Student: The target is a Dabb family protein from Geminicoccus. Its site centres on a loop running from a helix into a strand.

Target sequence: MIRHVVLFKPREDLRKGELQKIFDGLAALRHAIPGMVDFHGSENCSPEGLNRGYTHGFTIDFMDVKARDTYLVDPEHKALGEQLTAAADGGKGGLLVFDINLSDAH

Starting minibinder: SLLERRLRELERLVRIAYENYEEFPPESGAHLNDTYYLIRKARRDPSYARKLLEAVRAHKKVIEEKGTPEQLELVRRQEKAAEKVAQ

How do they meet?

Tutor: The binder's first helix sets Tyr18 and Tyr21 against the target loop around Pro34 and Gly35. From its second helix, Asn33 hydrogen-bonds to that loop's backbone, while Asp34 and Arg40 form salt bridges nearby. All structures and effects here come from comparing computed predictions, not from measurement.

Student: What would you expect from Y21F with E22D?

Tutor: Expect weaker binding, likely. In the parent sequence, Tyr21 rests on target Pro34 and Glu22 pairs with target Lys66. The shorter aspartate might not reach, but this mutant cannot be placed reliably.

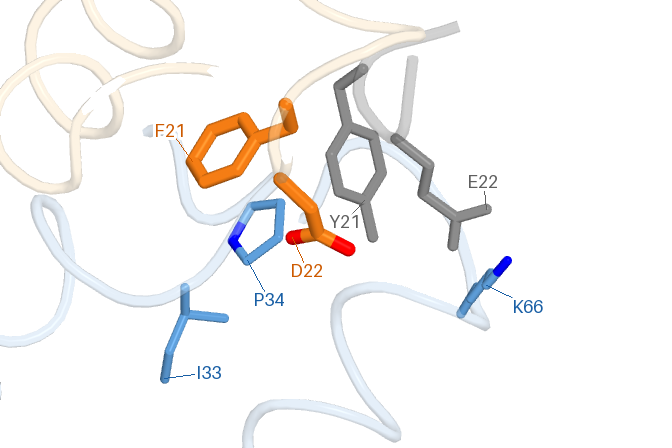
Y21F and E22D near target Pro34 and Lys66, with old side chains gray, new ones orange and target residues blue. The close-ups each come from a single predicted structure, whose polar contacts are dashed; the discussion ignores those that don't recur across predictions.

Student: How does Y21F alone affect recognition?

Tutor: Predicted recognition looks essentially the same. Phenylalanine still covers target Pro34, so the hydroxyl seems dispensable, which points to E22D in the previous loss. The parent sequence keeps Tyr21.

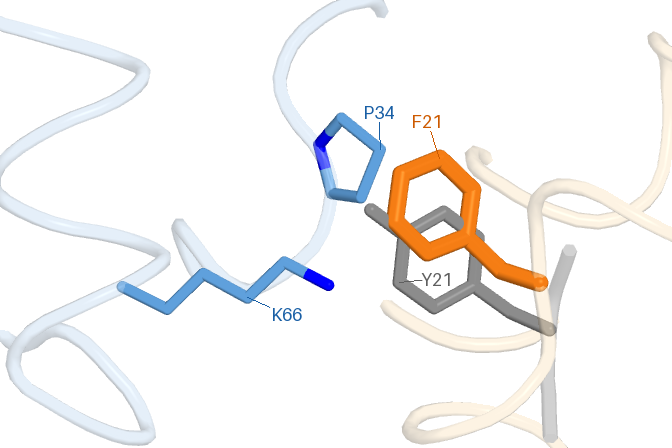
Y21F beside target Pro34 and Lys66.

Student: Does G29I impair binding?

Tutor: No, it improves predicted binding. Glycine, in the binder's second helix, only grazes target Pro34, whereas isoleucine lies against Ala32, Ile33 and Pro34, probably filling empty space. I29 chemistry is thus a matter of added packing, and the mutation is carried forward.

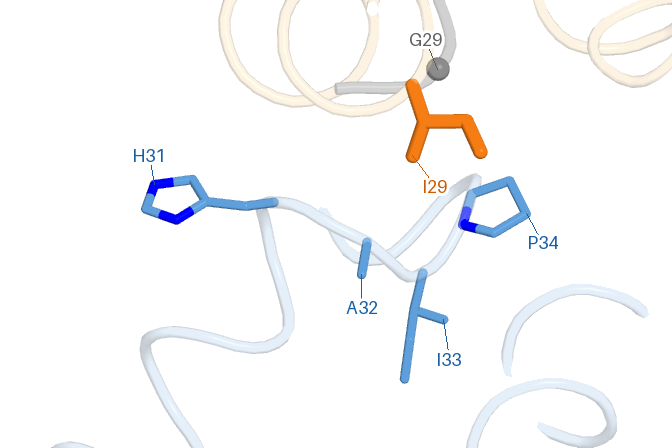
G29I beside target Ala32, Ile33 and Pro34.

Student: Does I29K reduce binding?

Tutor: Yes, the prediction is a reduction. Lysine keeps target Pro34 but loses Ala32 and Ile33. A flexible, charged chain seems to fit this loop less snugly.

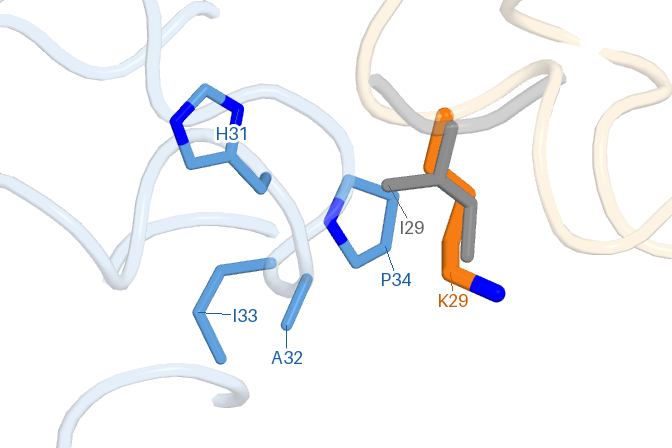
I29K beside target Ala32, Ile33 and Pro34.

Student: What would you expect from I29L?

Tutor: Expect much weaker binding, with no dependable model of the complex. Leucine is hydrophobic too, but branches one carbon farther from the backbone, so shape probably matters against the target loop.

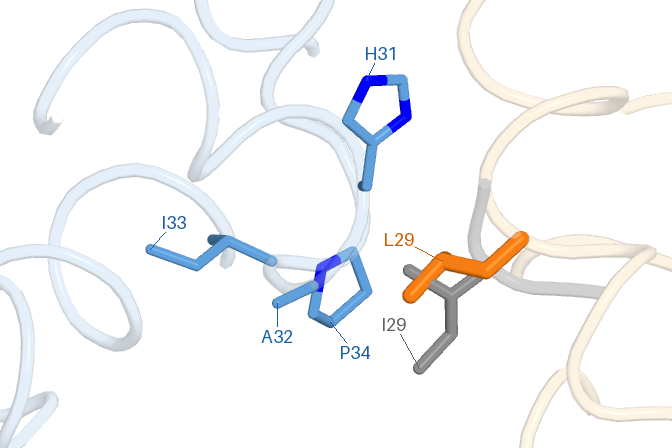
I29L near target Ala32, Ile33 and Pro34.

Student: Could you help me understand how I29V affects recognition?

Tutor: It looks about the same in the model. Valine branches at the beta carbon, like isoleucine, and touches the same three target residues, so the extra carbon appears unnecessary. The binder keeps Ile29.

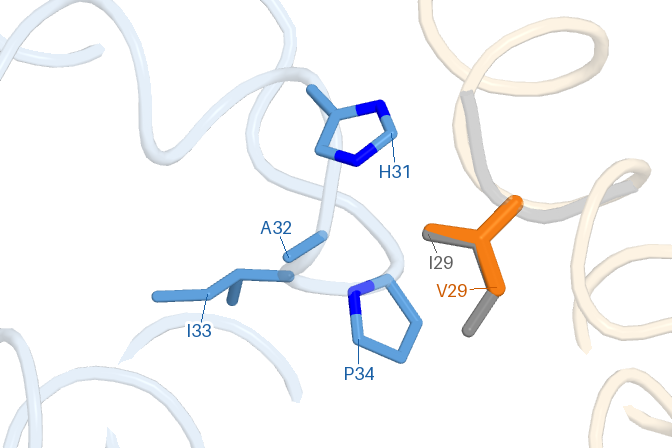
I29V beside target Ala32, Ile33 and Pro34.

Student: Does A30E impair binding?

Tutor: No; predicted binding is left intact. Both side chains lean on target His31, and the added charge finds no new partner. Ala30 stays in the parent sequence.

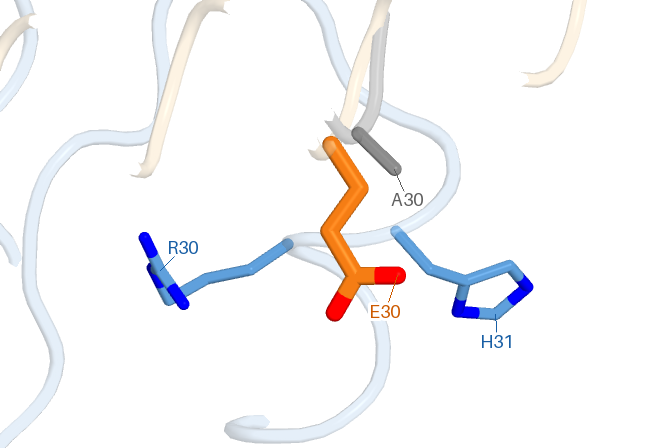
A30E beside target Arg30 and His31.

Student: Does Y18W reduce binding?

Tutor: Yes, it reduces modelled binding. Binder Tyr18 lies across target Pro34, Gly35, Met63 and Asp64, hydrogen-bonding to the last. Tryptophan keeps that packing and adds target Ala67, but loses the bond, apparently a poor trade.

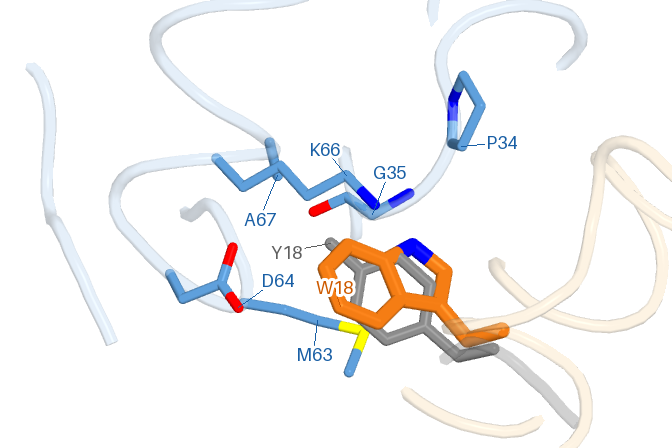
Y18W among target Pro34, Met63, Asp64 and Ala67.

Student: What if N33R and D34Y are applied together?

Tutor: Expect far weaker binding. Binder Asn33 bonds to the backbone of target Arg30, Ile33 and Gly35, and binder Asp34 pairs with that arginine's charge. Two bulky replacements leave no reliable placement, and neither can be blamed separately.

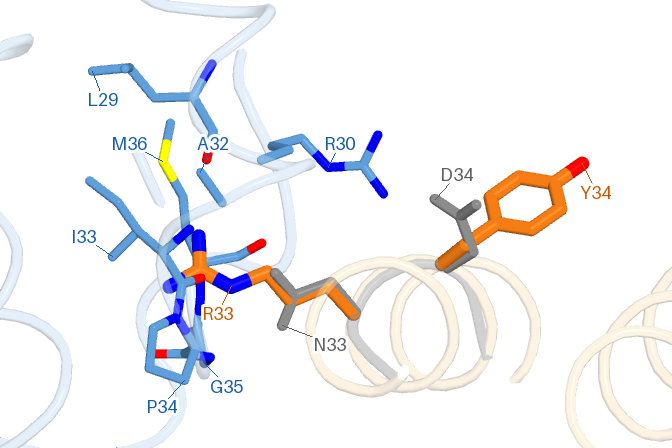
N33R and D34Y laid onto the parent's pose, near target Arg30, Ile33 and Gly35.

Student: How does N33S alone affect recognition?

Tutor: Predicted recognition suffers badly, and the binding arrangement becomes uncertain. Serine can form hydrogen bonds, but is probably too short to bridge the target backbone groups that asparagine's amide reaches.

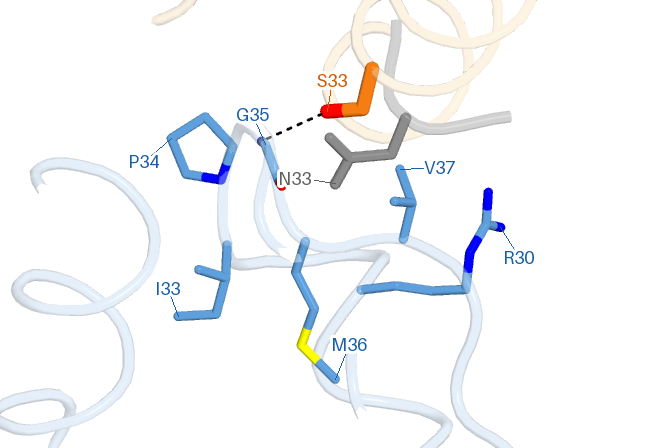
N33S near target Arg30, Ile33 and Gly35.

Student: Does Y37M impair binding?

Tutor: No, computed binding improves, and Met37 joins the parent sequence. Both residues lie against Asp38 on the target strand, so the contacts do not explain the gain.

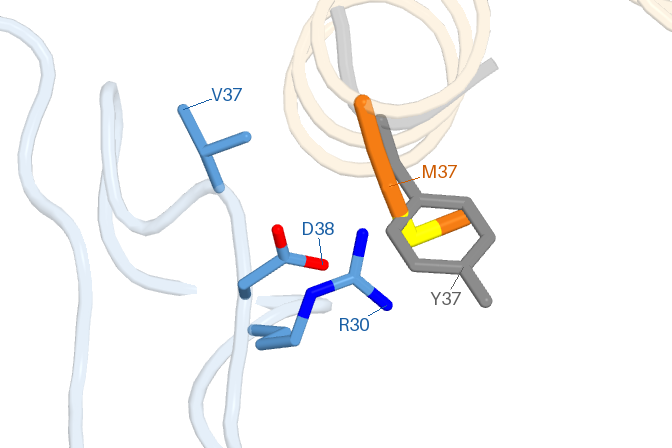
Y37M beside target Arg30, Val37 and Asp38.

Student: Does N33I with R40Y reduce binding?

Tutor: Yes, sharply, in the prediction, and no trustworthy complex emerges. Isoleucine cannot supply binder Asn33's side-chain hydrogen bonds, and tyrosine cannot replace binder Arg40's salt bridges to target Asp38 and Asp61. Either loss could contribute.

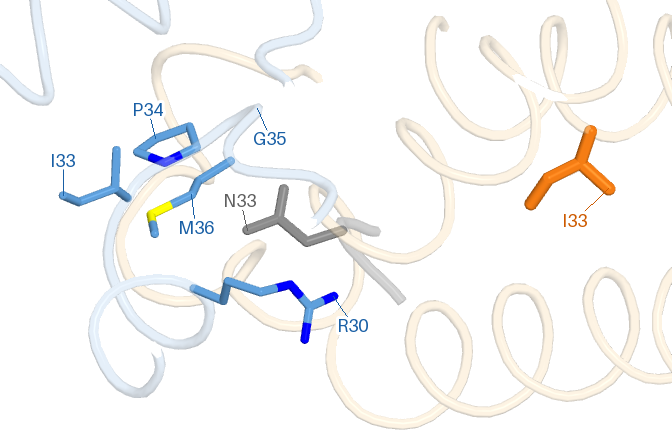
N33I laid onto the parent's pose, near target Arg30, Gly35 and Met36.

Student: What would you expect from I29T with Y36M?

Tutor: Expect stronger binding, probably. Threonine, also beta-branched, retains target Ala32, Ile33 and Pro34, while methionine takes over tyrosine's packing against target Val37 and Met63. A flexible chain may suit that hydrophobic patch, but the partners are unchanged and neither mutation is isolated. Both are carried forward.

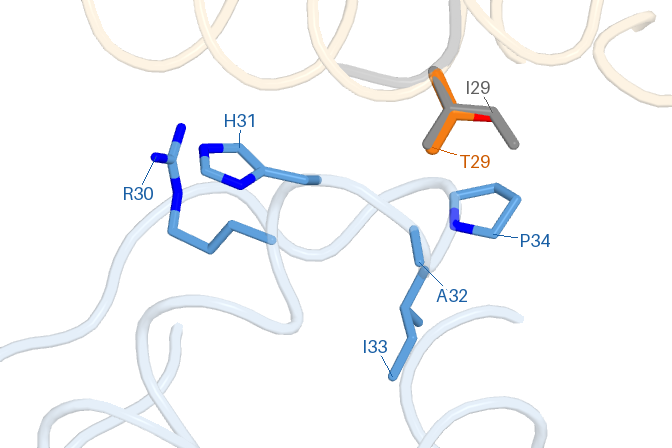
I29T beside target Ala32, Ile33 and Pro34.

Student: I wonder how Y18E with A30K affects recognition.

Tutor: Modelled recognition suffers greatly. Glutamate bonds to target Gly35's backbone and touches Met63, but loses Pro34 and Asp64, whose charge may repel it. Lysine keeps alanine's contact with target His31. That suggests the missing ring matters more, without proving it.

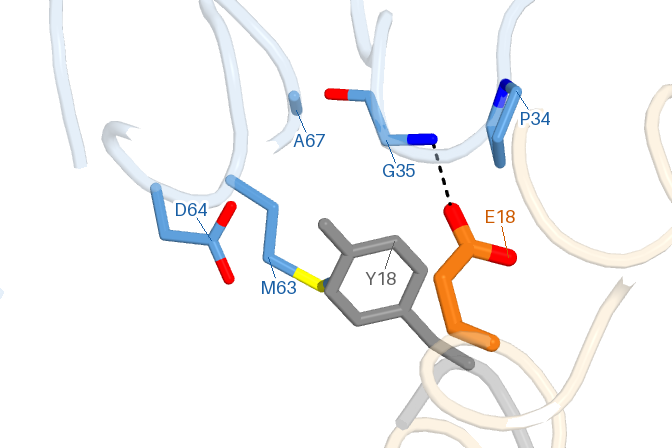
Y18E among target Gly35, Met63 and Asp64.

Student: Does R40Q impair binding?

Tutor: No; binding is predicted to stay intact. Glutamine still touches target Met1 but gives up the salt bridges to Asp38 and Asp61. Relief of repulsion from target Arg3 may compensate. The parent sequence keeps Arg40.

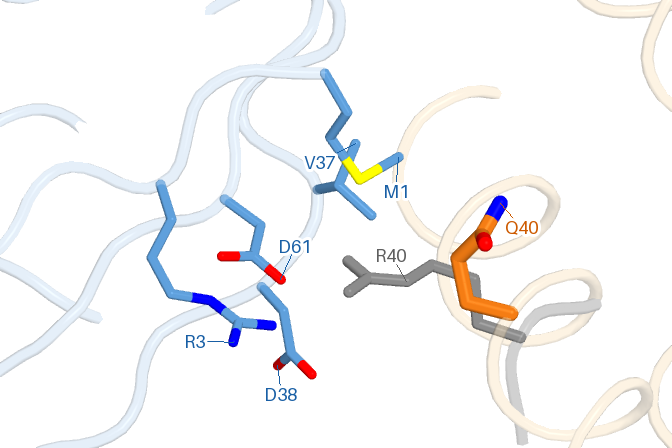
R40Q near target Met1, Arg3, Asp38 and Asp61.

Student: Does N33E reduce binding?

Tutor: Yes, predicted binding falls steeply, with no settled placement. Glutamate is longer than asparagine and its side chain lacks a hydrogen-bond donor, so it presumably cannot satisfy the target loop's backbone carbonyls.

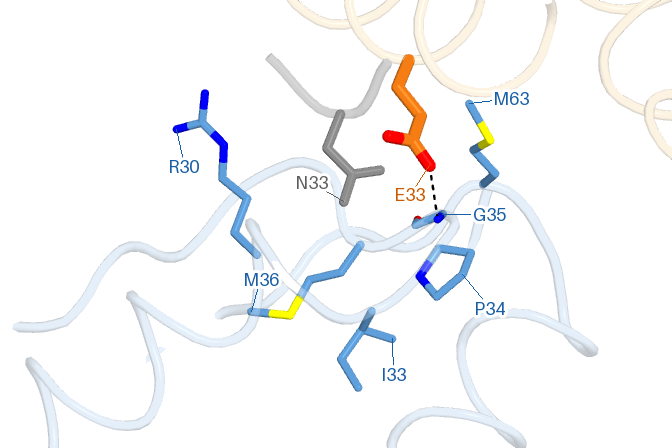
N33E near target Arg30, Ile33, Gly35 and Met36.

Student: What would you expect from M37R?

Tutor: Expect roughly unchanged binding. In the current parent sequence, Met37 rests on target Arg30. Arginine instead meets target Val37 and Asp38. Meanwhile binder Asn33 gains packing against target Gly35, and binder Asp34 loses its salt bridge to target Arg30. These shifts may cancel, and Met37 stays.

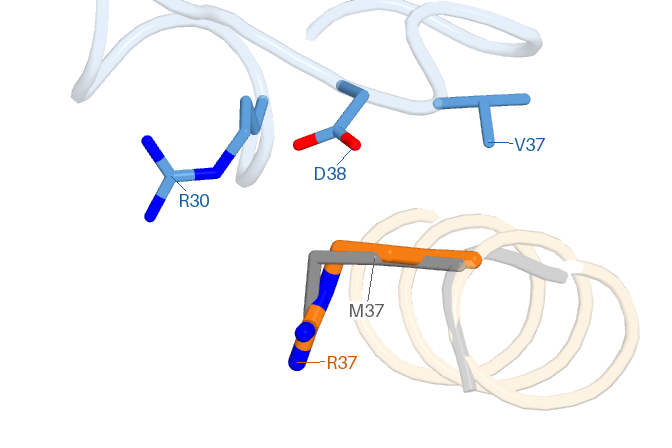
M37R beside target Arg30, Val37 and Asp38.

Student: How does N33L with D34P affect recognition?

Tutor: Predicted recognition suffers severely, leaving no credible docking. Leucine resembles asparagine in size but lacks its polar amide. Proline removes the charge facing target Arg30 and may distort the binder's helix. Their effects cannot be separated here.

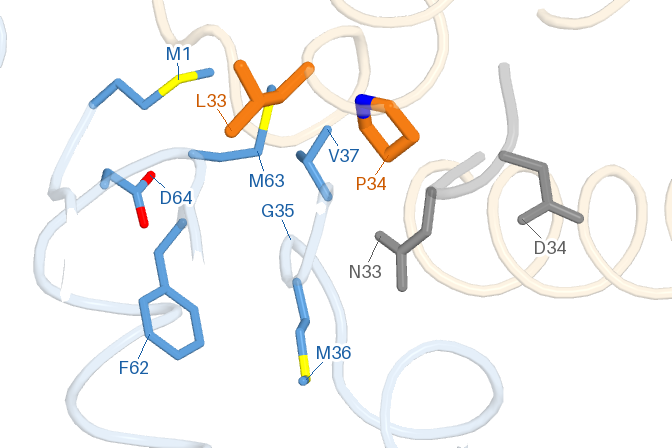
N33L and D34P laid onto the parent's pose, with target Gly35, Met36 and Val37.

Student: Which design comes out best overall?

Tutor: The one carrying G29T, Y36M and Y37M, which is predicted to bind far better than the start.

Its sequence: SLLERRLRELERLVRIAYENYEEFPPESTAHLNDTMMLIRKARRDPSYARKLLEAVRAHKKVIEEKGTPEQLELVRRQEKAAEKVAQ

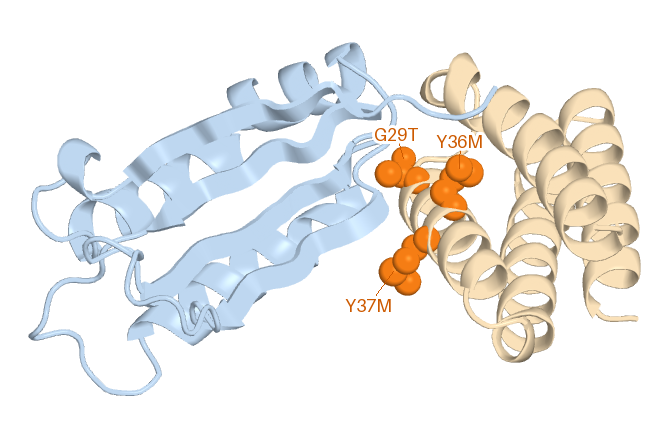
The final complex, with the target pale blue, the binder pale orange and side chains that differ from the start as orange spheres.

Student: So what does this target want from a binder?

Tutor: Above all, the predictions favor Asn33 on the binder, bonding to the backbone of target Arg30, Ile33, Gly35 and Met36. They also favor binder Tyr18, combining ring packing with a hydrogen bond to target Asp64, and a beta-branched residue at binder position 29 against target Ala32 through Pro34. Methionine outperforms tyrosine at binder position 37, where arginine also serves; at 36 its support comes only alongside Thr29.

There is more freedom elsewhere on the binder, with Phe21, Glu30 and Gln40 each tolerated. The predictions argue against replacing Asn33, against glycine, lysine or leucine at 29, and against tryptophan at 18. Glu18 and Asp22 look unfavorable too, though each appears only in a double mutant.